The target is the D-alanyl carrier protein of Streptococcus pneumoniae.

Target sequence: MDIKSEVIEIIDELFMEDVSDMMDEDLFDAGVLDSMGTVELIVEIENRFDIRVPVTEFGRDDWNTANKIIAGIVELQNA

Starting nanobody, numbered sequentially rather than by an antibody scheme: QVQLVESGGGLVQAGGSLRLSCAASGSTSSIKADGWYRQAPGKERELVAAIIRKYGTTYYADSVKGRFTISRDNAKNTVYLQMNSLKPEDTAVYYCAAYGGRRSDHYWGQGTQVTVSS

Co-folded model of the target and the binder:
Amino acid sequence: MDIKSEVIEIIDELFMEDVSDMMDEDLFDAGVLDSMGTVELIVEIENRFDIRVPVTEFGRDDWNTANKIIAGIVELQNA
Amino acid sequence: QVQLVESGGGLVQAGGSLRLSCAASGSTSSIKADGWYRQAPGKERELVAAIIRKYGTTYYADSVKGRFTISRDNAKNTVYLQMNSLKPEDTAVYYCAAYGGRRSDHYWGQGTQVTVSS
Repeated sequence: MDIKSEVIEIIDELFMEDVSDMMDEDLFDAGVLDSMGTVELIVEIENRFDIRVPVTEFGRDDWNTANKIIAGIVELQNA
Repeated sequence: QVQLVESGGGLVQAGGSLRLSCAASGSTSSIKADGWYRQAPGKERELVAAIIRKYGTTYYADSVKGRFTISRDNAKNTVYLQMNSLKPEDTAVYYCAAYGGRRSDHYWGQGTQVTVSS
């Protein structure tokens, strides 16, 4: 399973947004994410990848784009 | 398409409890999450608690963990916020919200005032 493909799929399923052409855009500035959407996304990521994501990490410079989310998942899986 | 009506706000002494209700009507089957926000004077609206319907997972802001409980009665299409051990800092207008995933599917109640006196 490709983590990139999973993250693109999750965002589409939750928010009806295709981010495959905007992987480095700030998702909050783009209007894809807000406070409730962040909670939804974290919960889905935790369930799909069987990891724990601290809520305080979303919306930071390290988690505000799809590519950064992918990198964060890889890092948490290797922790 | 979805209407949300809050009730249960009011004036309460510090240490007291209130239970907020949010009754939903209309086309509610597409809603993926329910939540409570609050806005204190001079502050931005903040998410206080949420339920993610797919997993039943609850979220709480750090400032309310252990004191507030969000719950949902599916038969009544109603979301509750049980607020215990209230502090003056909890004084705010509380809004219920429902989300279908897109920004256009975000629904808001009109708000209910909660005032906690010392």

All structures and binding effects described here are computed predictions, not experimental measurements.

## Candidate 1: Y55→T

With Y55→T, in the nanobody's CDR2 loop, the modelled interaction gets much weaker. In the starting design, our current lead, the tyrosine lies against V43, E44 and N47 on a target helix and hydrogen bonds to E44. Threonine keeps a hydroxyl but has neither the ring nor the reach, which may explain why no reliable binding position emerges.

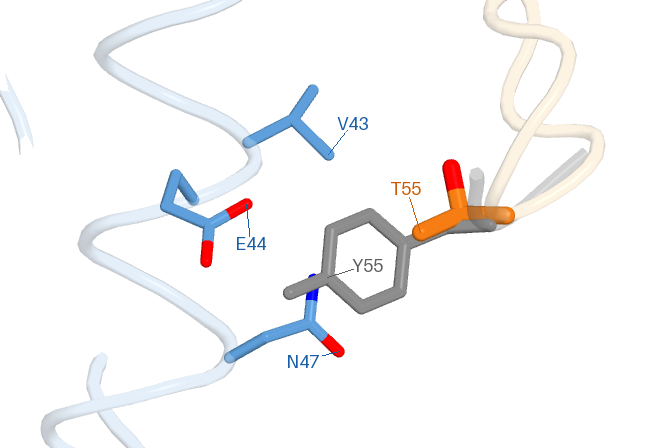
Y55→T overlaid on the lead's pose near V43, E44 and N47, with the old side chain in gray, the new one in orange and target residues in blue. Throughout, dashed lines are the polar contacts of just the one model drawn; the text follows the consensus of the predictions, so the two can differ.

## Candidate 2: Y55→P

Y55→P makes the modelled interaction far weaker, and the nanobody cannot be placed with confidence. Proline has no side-chain group to replace the hydrogen bond to the target's E44. It also restricts the backbone, so it may distort CDR2.

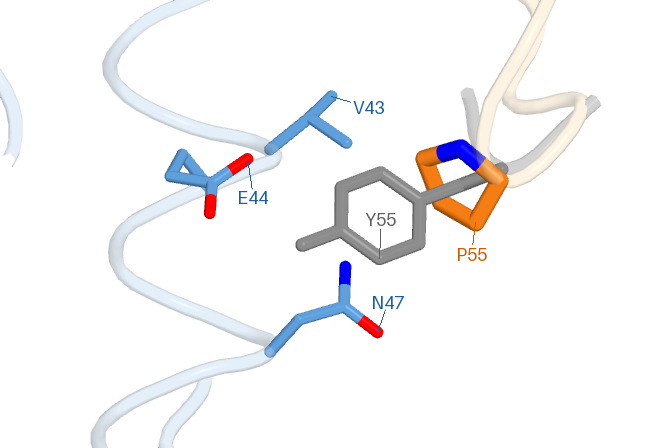
Y55→P overlaid on the lead's pose, with target residues V43, E44 and N47.

## Candidate 3: A33→H

The CDR1 substitution A33→H sharply weakens the modelled interaction. Alanine's methyl group sits against the target's M36 and E40. The histidine variant has no dependable pose to inspect, but a plausible reading is that its ring needs more room than this spot offers.

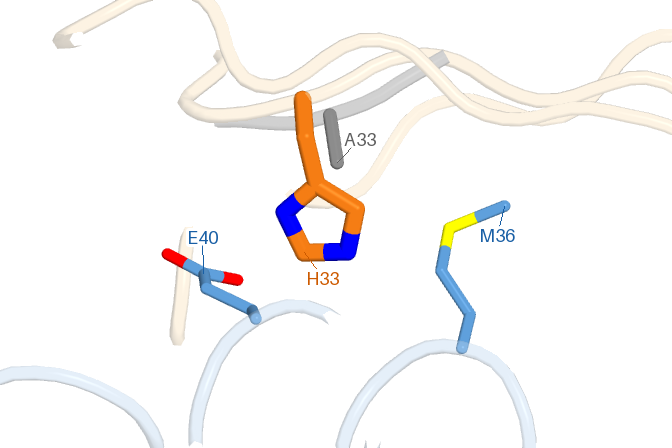
A33→H beside target residues M36 and E40.

## Candidate 4: G35→Q

After G35→Q, also in CDR1, the modelled interaction is about as strong as before. The glycine only grazes the target's M36, and the glutamine only grazes V39, with the nanobody in a different pose. The larger side chain finds no substantial contact, and the lead stays as it is.

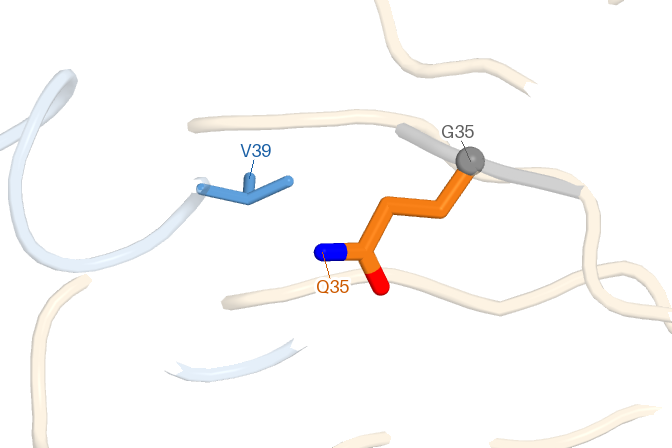
G35→Q near target residue V39, with the old binder overlaid on the new pose.

## Candidate 5: A33→G

The modelled interaction gets weaker with A33→G. Without the methyl group, the position hardly reaches the target's M36 and E40, and the nanobody's I52 loses contact with V43. In CDR3, R103 gains a salt bridge to the target's E17 and hydrogen bonds to the backbone of F15 and A30, but these evidently do not compensate. Taken with the histidine result, this suggests that alanine fits a small space that needs filling.

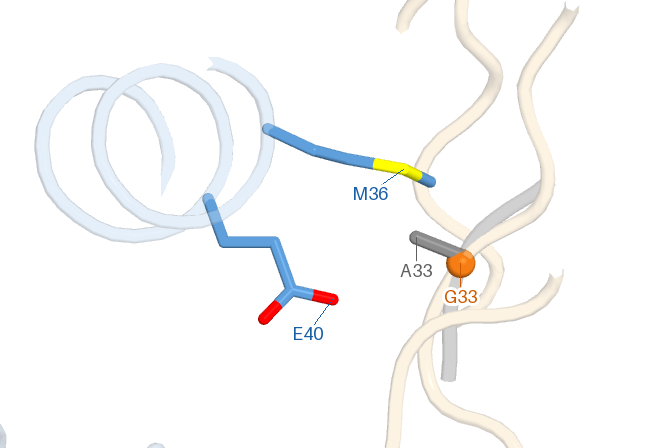
A33→G beside target residues M36 and E40.

## Candidate 6: K54→E

Reversing a CDR2 charge with K54→E leaves the modelled interaction much weaker. The lysine forms a salt bridge with the target's E44 while sitting close to the like-charged R48. Glutamate could in principle pair with R48, but it would give up the bridge and repel E44. No trustworthy pose results, which suggests that E44 is the neighbour that matters more.

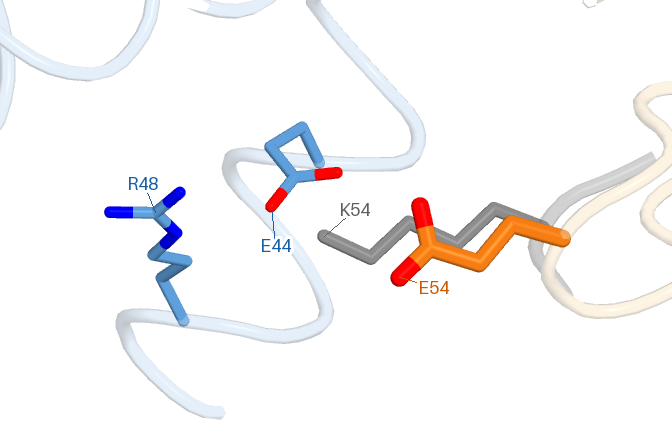
K54→E overlaid on the lead's pose, with target residues E44 and R48.

## Candidate 7: R103→S

R103→S, in CDR3, leaves the modelled interaction essentially unchanged. The arginine rests against G31 in a target loop. Serine touches the target's F15 and V32, hydrogen bonds to E17 and the backbone of G31, and makes a backbone-to-backbone hydrogen bond with F15. The extra bonds bring no clear gain, perhaps because polar groups must give up water to form them, and the substitution is not kept.

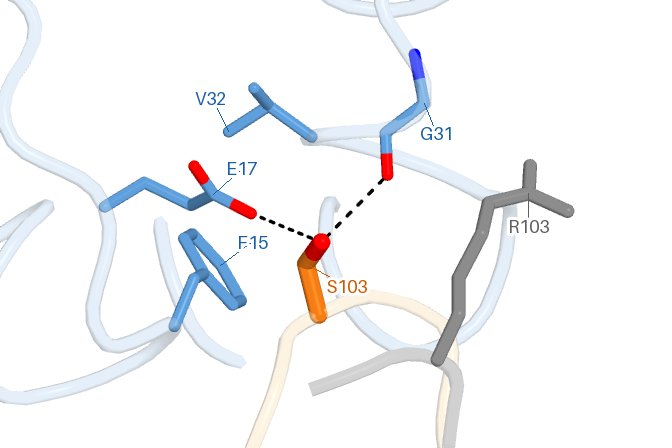
R103→S among target residues F15, E17, G31 and V32, with the old binder overlaid on the new pose.

## Candidate 8: Y55→S

Back in CDR2, Y55→S weakens the modelled interaction. The nanobody adopts another pose, where serine hydrogen bonds to the target's E46 and touches R52. These contacts appear to be a poor exchange for tyrosine's hold on V43, E44 and N47.

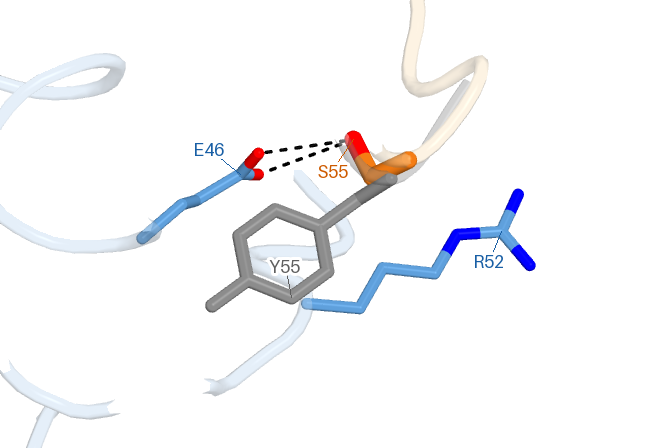
Y55→S near target residues E46 and R52, with the old binder overlaid on the new pose.

## Candidate 9: Y99→F

Y99→F removes a hydroxyl from CDR3, and the modelled interaction gets weaker. Tyrosine lies against the target's M36, whereas phenylalanine meets V39 in a changed pose. The hydroxyl has no identified hydrogen bond to the target in the lead, so the contacts do not explain why losing it matters.

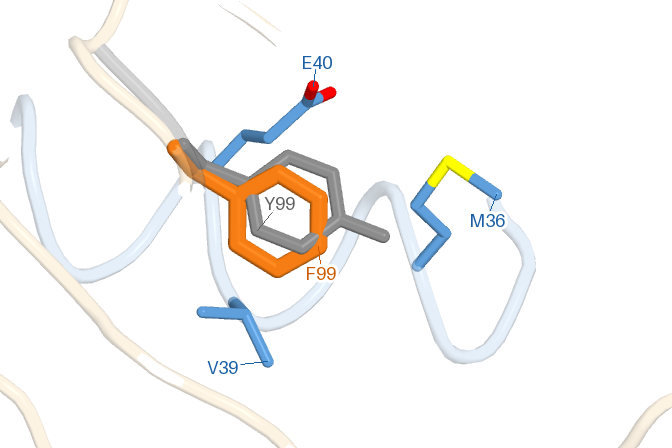
Y99→F near target residues M36, V39 and E40, with the old binder overlaid on the new pose.

## Candidate 10: Y55→I

A much weaker modelled interaction follows Y55→I, with no convincing placement of the nanobody. Isoleucine's hydrophobic side chain might seem a match for the target's V43. However, it is shorter than tyrosine and cannot hydrogen bond to E44, so hydrophobicity alone seems insufficient.

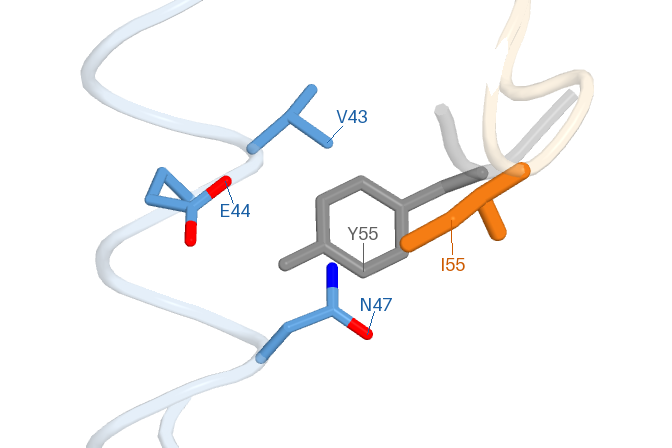
Y55→I overlaid on the lead's pose, with target residues V43, E44 and N47.

## Candidate 11: Y55→M

With Y55→M, the modelled interaction becomes weaker. The pose changes, and methionine ends up against the target's D50 instead of V43, E44 and N47. A long, flexible chain apparently cannot stand in for a flat ring with a polar tip.

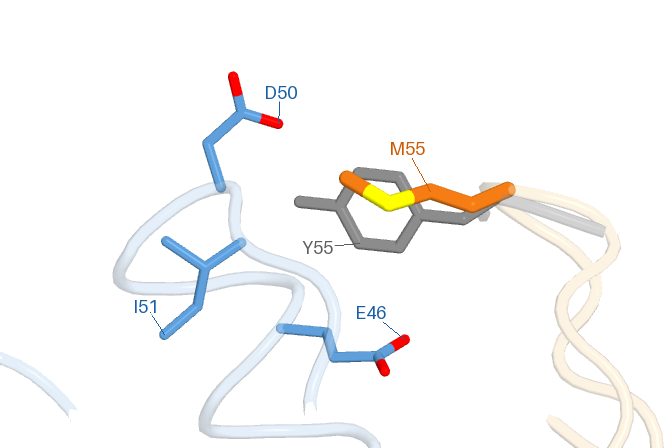
Y55→M near target residues E46, D50 and I51, with the old binder overlaid on the new pose.

## Candidate 12: R103→L

R103→L makes little difference to the modelled interaction. Leucine preserves arginine's contact with the target's G31 and adds one with D34. As with serine, the positive charge seems dispensable here, but there is no clear gain and the starting design remains the lead.

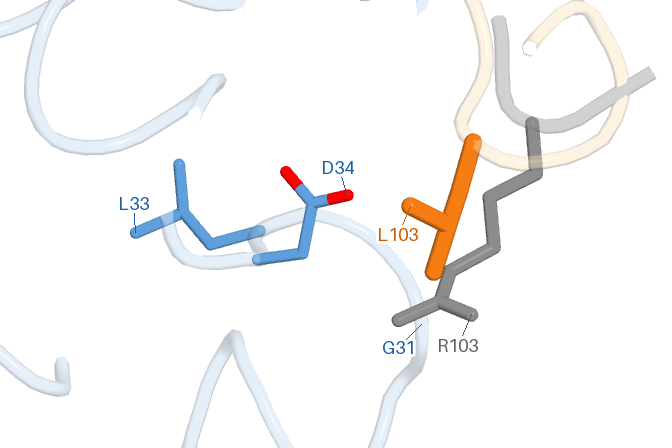
R103→L beside target residues G31, L33 and D34.

## Candidate 13: Y55→H

The modelled interaction weakens with Y55→H, and the pose is uncertain. Histidine is aromatic and can form hydrogen bonds, but it is smaller and more polar than tyrosine. Every replacement tried here has fared worse, suggesting that the target's V43, E44 and N47 call for tyrosine's particular combination of a broad ring and a far-reaching hydroxyl.

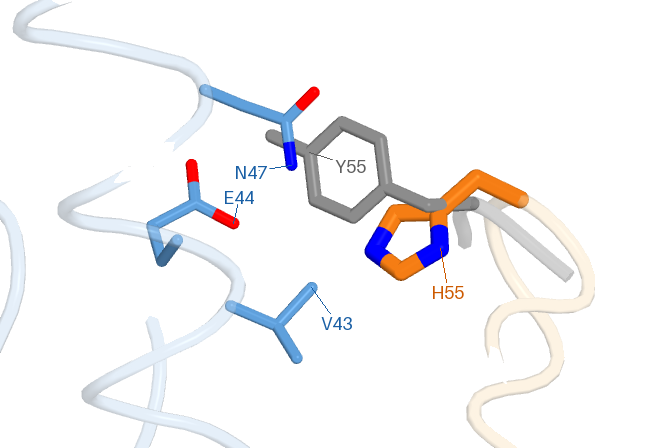
Y55→H overlaid on the lead's pose, with target residues V43, E44 and N47.

## Candidate 14: R103→I

With R103→I, the modelled interaction gets stronger. Where arginine met only the target's G31, isoleucine nestles against F15, V32, L33 and D34, a largely hydrophobic patch. Elsewhere on the nanobody, Y99 gains a hydrogen bond to the target's D34, while K32 loses its bond to the backbone of L14.

Leucine is similarly hydrophobic and gave no gain, so shape is the likely difference: isoleucine branches closer to the backbone, which may fit this patch better. This candidate becomes the current lead.

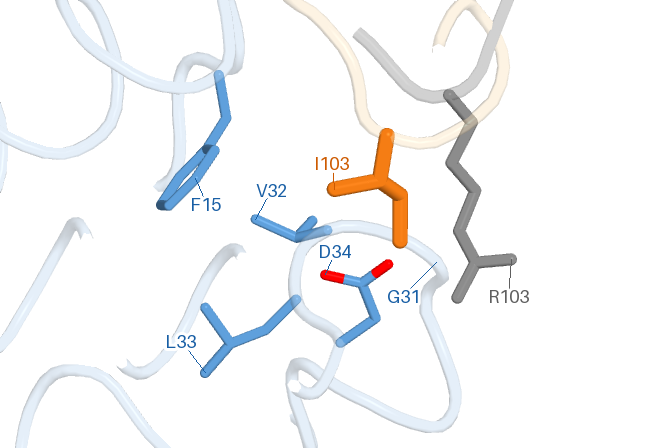
R103→I among target residues F15, G31, V32, L33 and D34.

## Candidate 15: H106→Y

Adding H106→Y in CDR3 strengthens the modelled interaction. The histidine hydrogen bonded to the target's D34 in the starting design, but only brushes it in the current lead. Tyrosine both rests against D34 and hydrogen bonds to it, probably helped by its longer reach.

Other nanobody contacts shift too. K32 regains its bond to the backbone of the target's L14 and now touches E40, while A33 loses contact with E40 and Y99 gives up its bond to D34. The new lead carries R103→I + H106→Y.

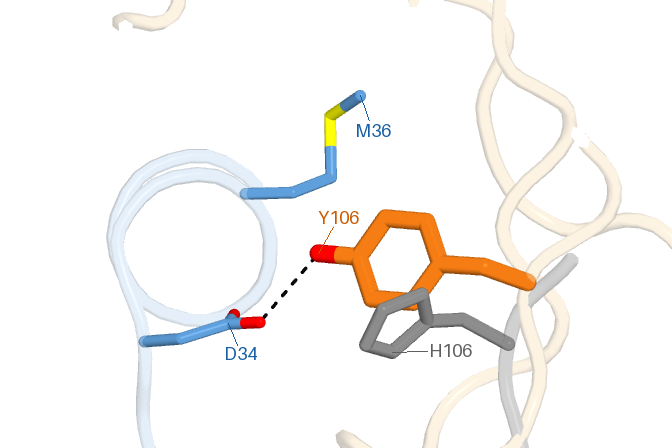
H106→Y beside target residues D34 and M36.

## Candidate 16: K32→H

K32→H, in CDR1, yields a stronger modelled interaction. Lysine hydrogen bonds to the backbone of the target's E13 and L14 and touches E40. Histidine gives up those backbone bonds, settles against both L14 and E40, and hydrogen bonds to E40. A compact ring may suit this mix of hydrophobic and acidic neighbours better than a flexible chain does. The substitution joins the current lead.

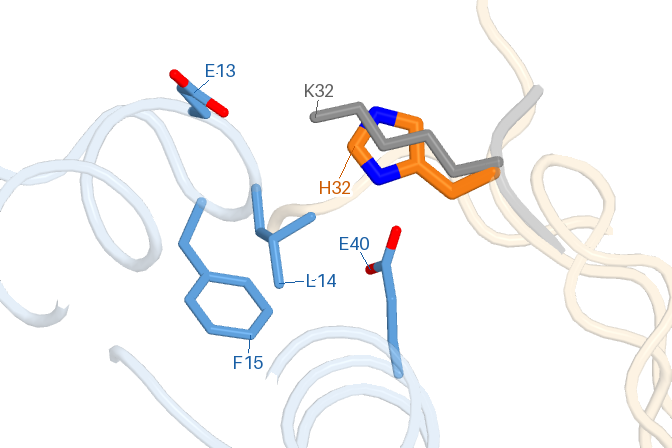
K32→H among target residues E13, L14, F15 and E40.

## Candidate 17: Y99→F

Made on the updated lead, Y99→F weakens the modelled interaction. Phenylalanine keeps tyrosine's contacts with the target's M36 and G37 and adds F15, so the contacts again fail to account for the loss. The preference for tyrosine holds in both backgrounds, and Y99 stays.

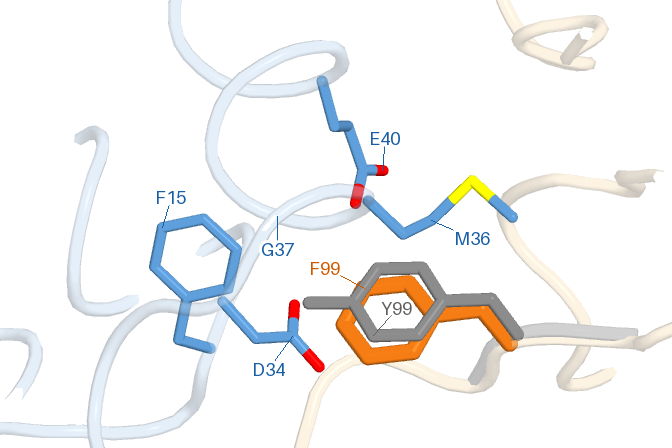
Y99→F among target residues F15, D34, M36, G37 and E40.

## What the target wants

The best design carries K32→H + R103→I + H106→Y. Its modelled interaction is much stronger than the starting design's, and its interface is predicted with confidence.

Final sequence: QVQLVESGGGLVQAGGSLRLSCAASGSTSSIHADGWYRQAPGKERELVAAIIRKYGTTYYADSVKGRFTISRDNAKNTVYLQMNSLKPEDTAVYYCAAYGGRISDYYWGQGTQVTVSS

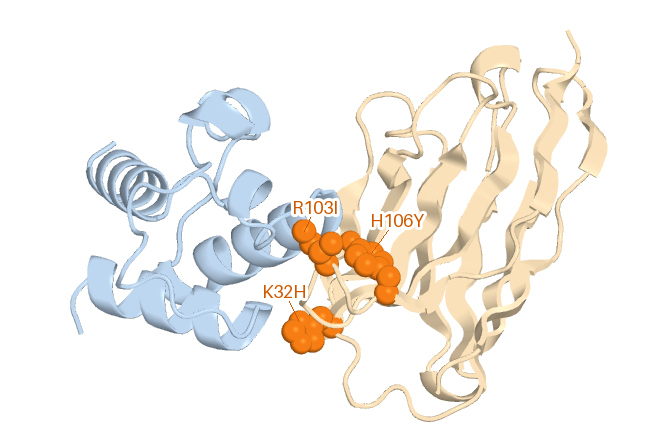
The final complex, with the target in pale blue, the nanobody in pale orange and the substituted side chains as orange spheres.

The predictions favor a binder that surrounds the target's M36 and follows the helix through V39, E40, V43 and E44. The nanobody's A33, Y37, L47, A50 and Y99 gather around M36, while I52, T57 and Y59 cover V39 and V43 between them. Of these, only positions 33 and 99 were varied: alanine is preferred at the first and tyrosine at the second. In CDR2, the predictions favor a positive K54 and the ring and hydroxyl of Y55, both engaging the target's E44.

The predicted gains come from pairing side-chain shape with the neighbouring surfaces. Histidine at binder position 32 meets the target's L14 and bonds to E40. Isoleucine at 103 lies along the target loop, touching G31, L33 and D34 in the final model, and tyrosine at 106 bonds to D34. The nanobody's unchanged R102 adds hydrogen bonds to the backbone of the target's F15 and M16.

The predictions argue against replacing the binder's Y55, making position 54 acidic, enlarging or removing the side chain at 33, or dropping the hydroxyl at 99. They also caution against judging a substitution by its new contacts alone, since serine at 103 gains hydrogen bonds with no clear predicted benefit.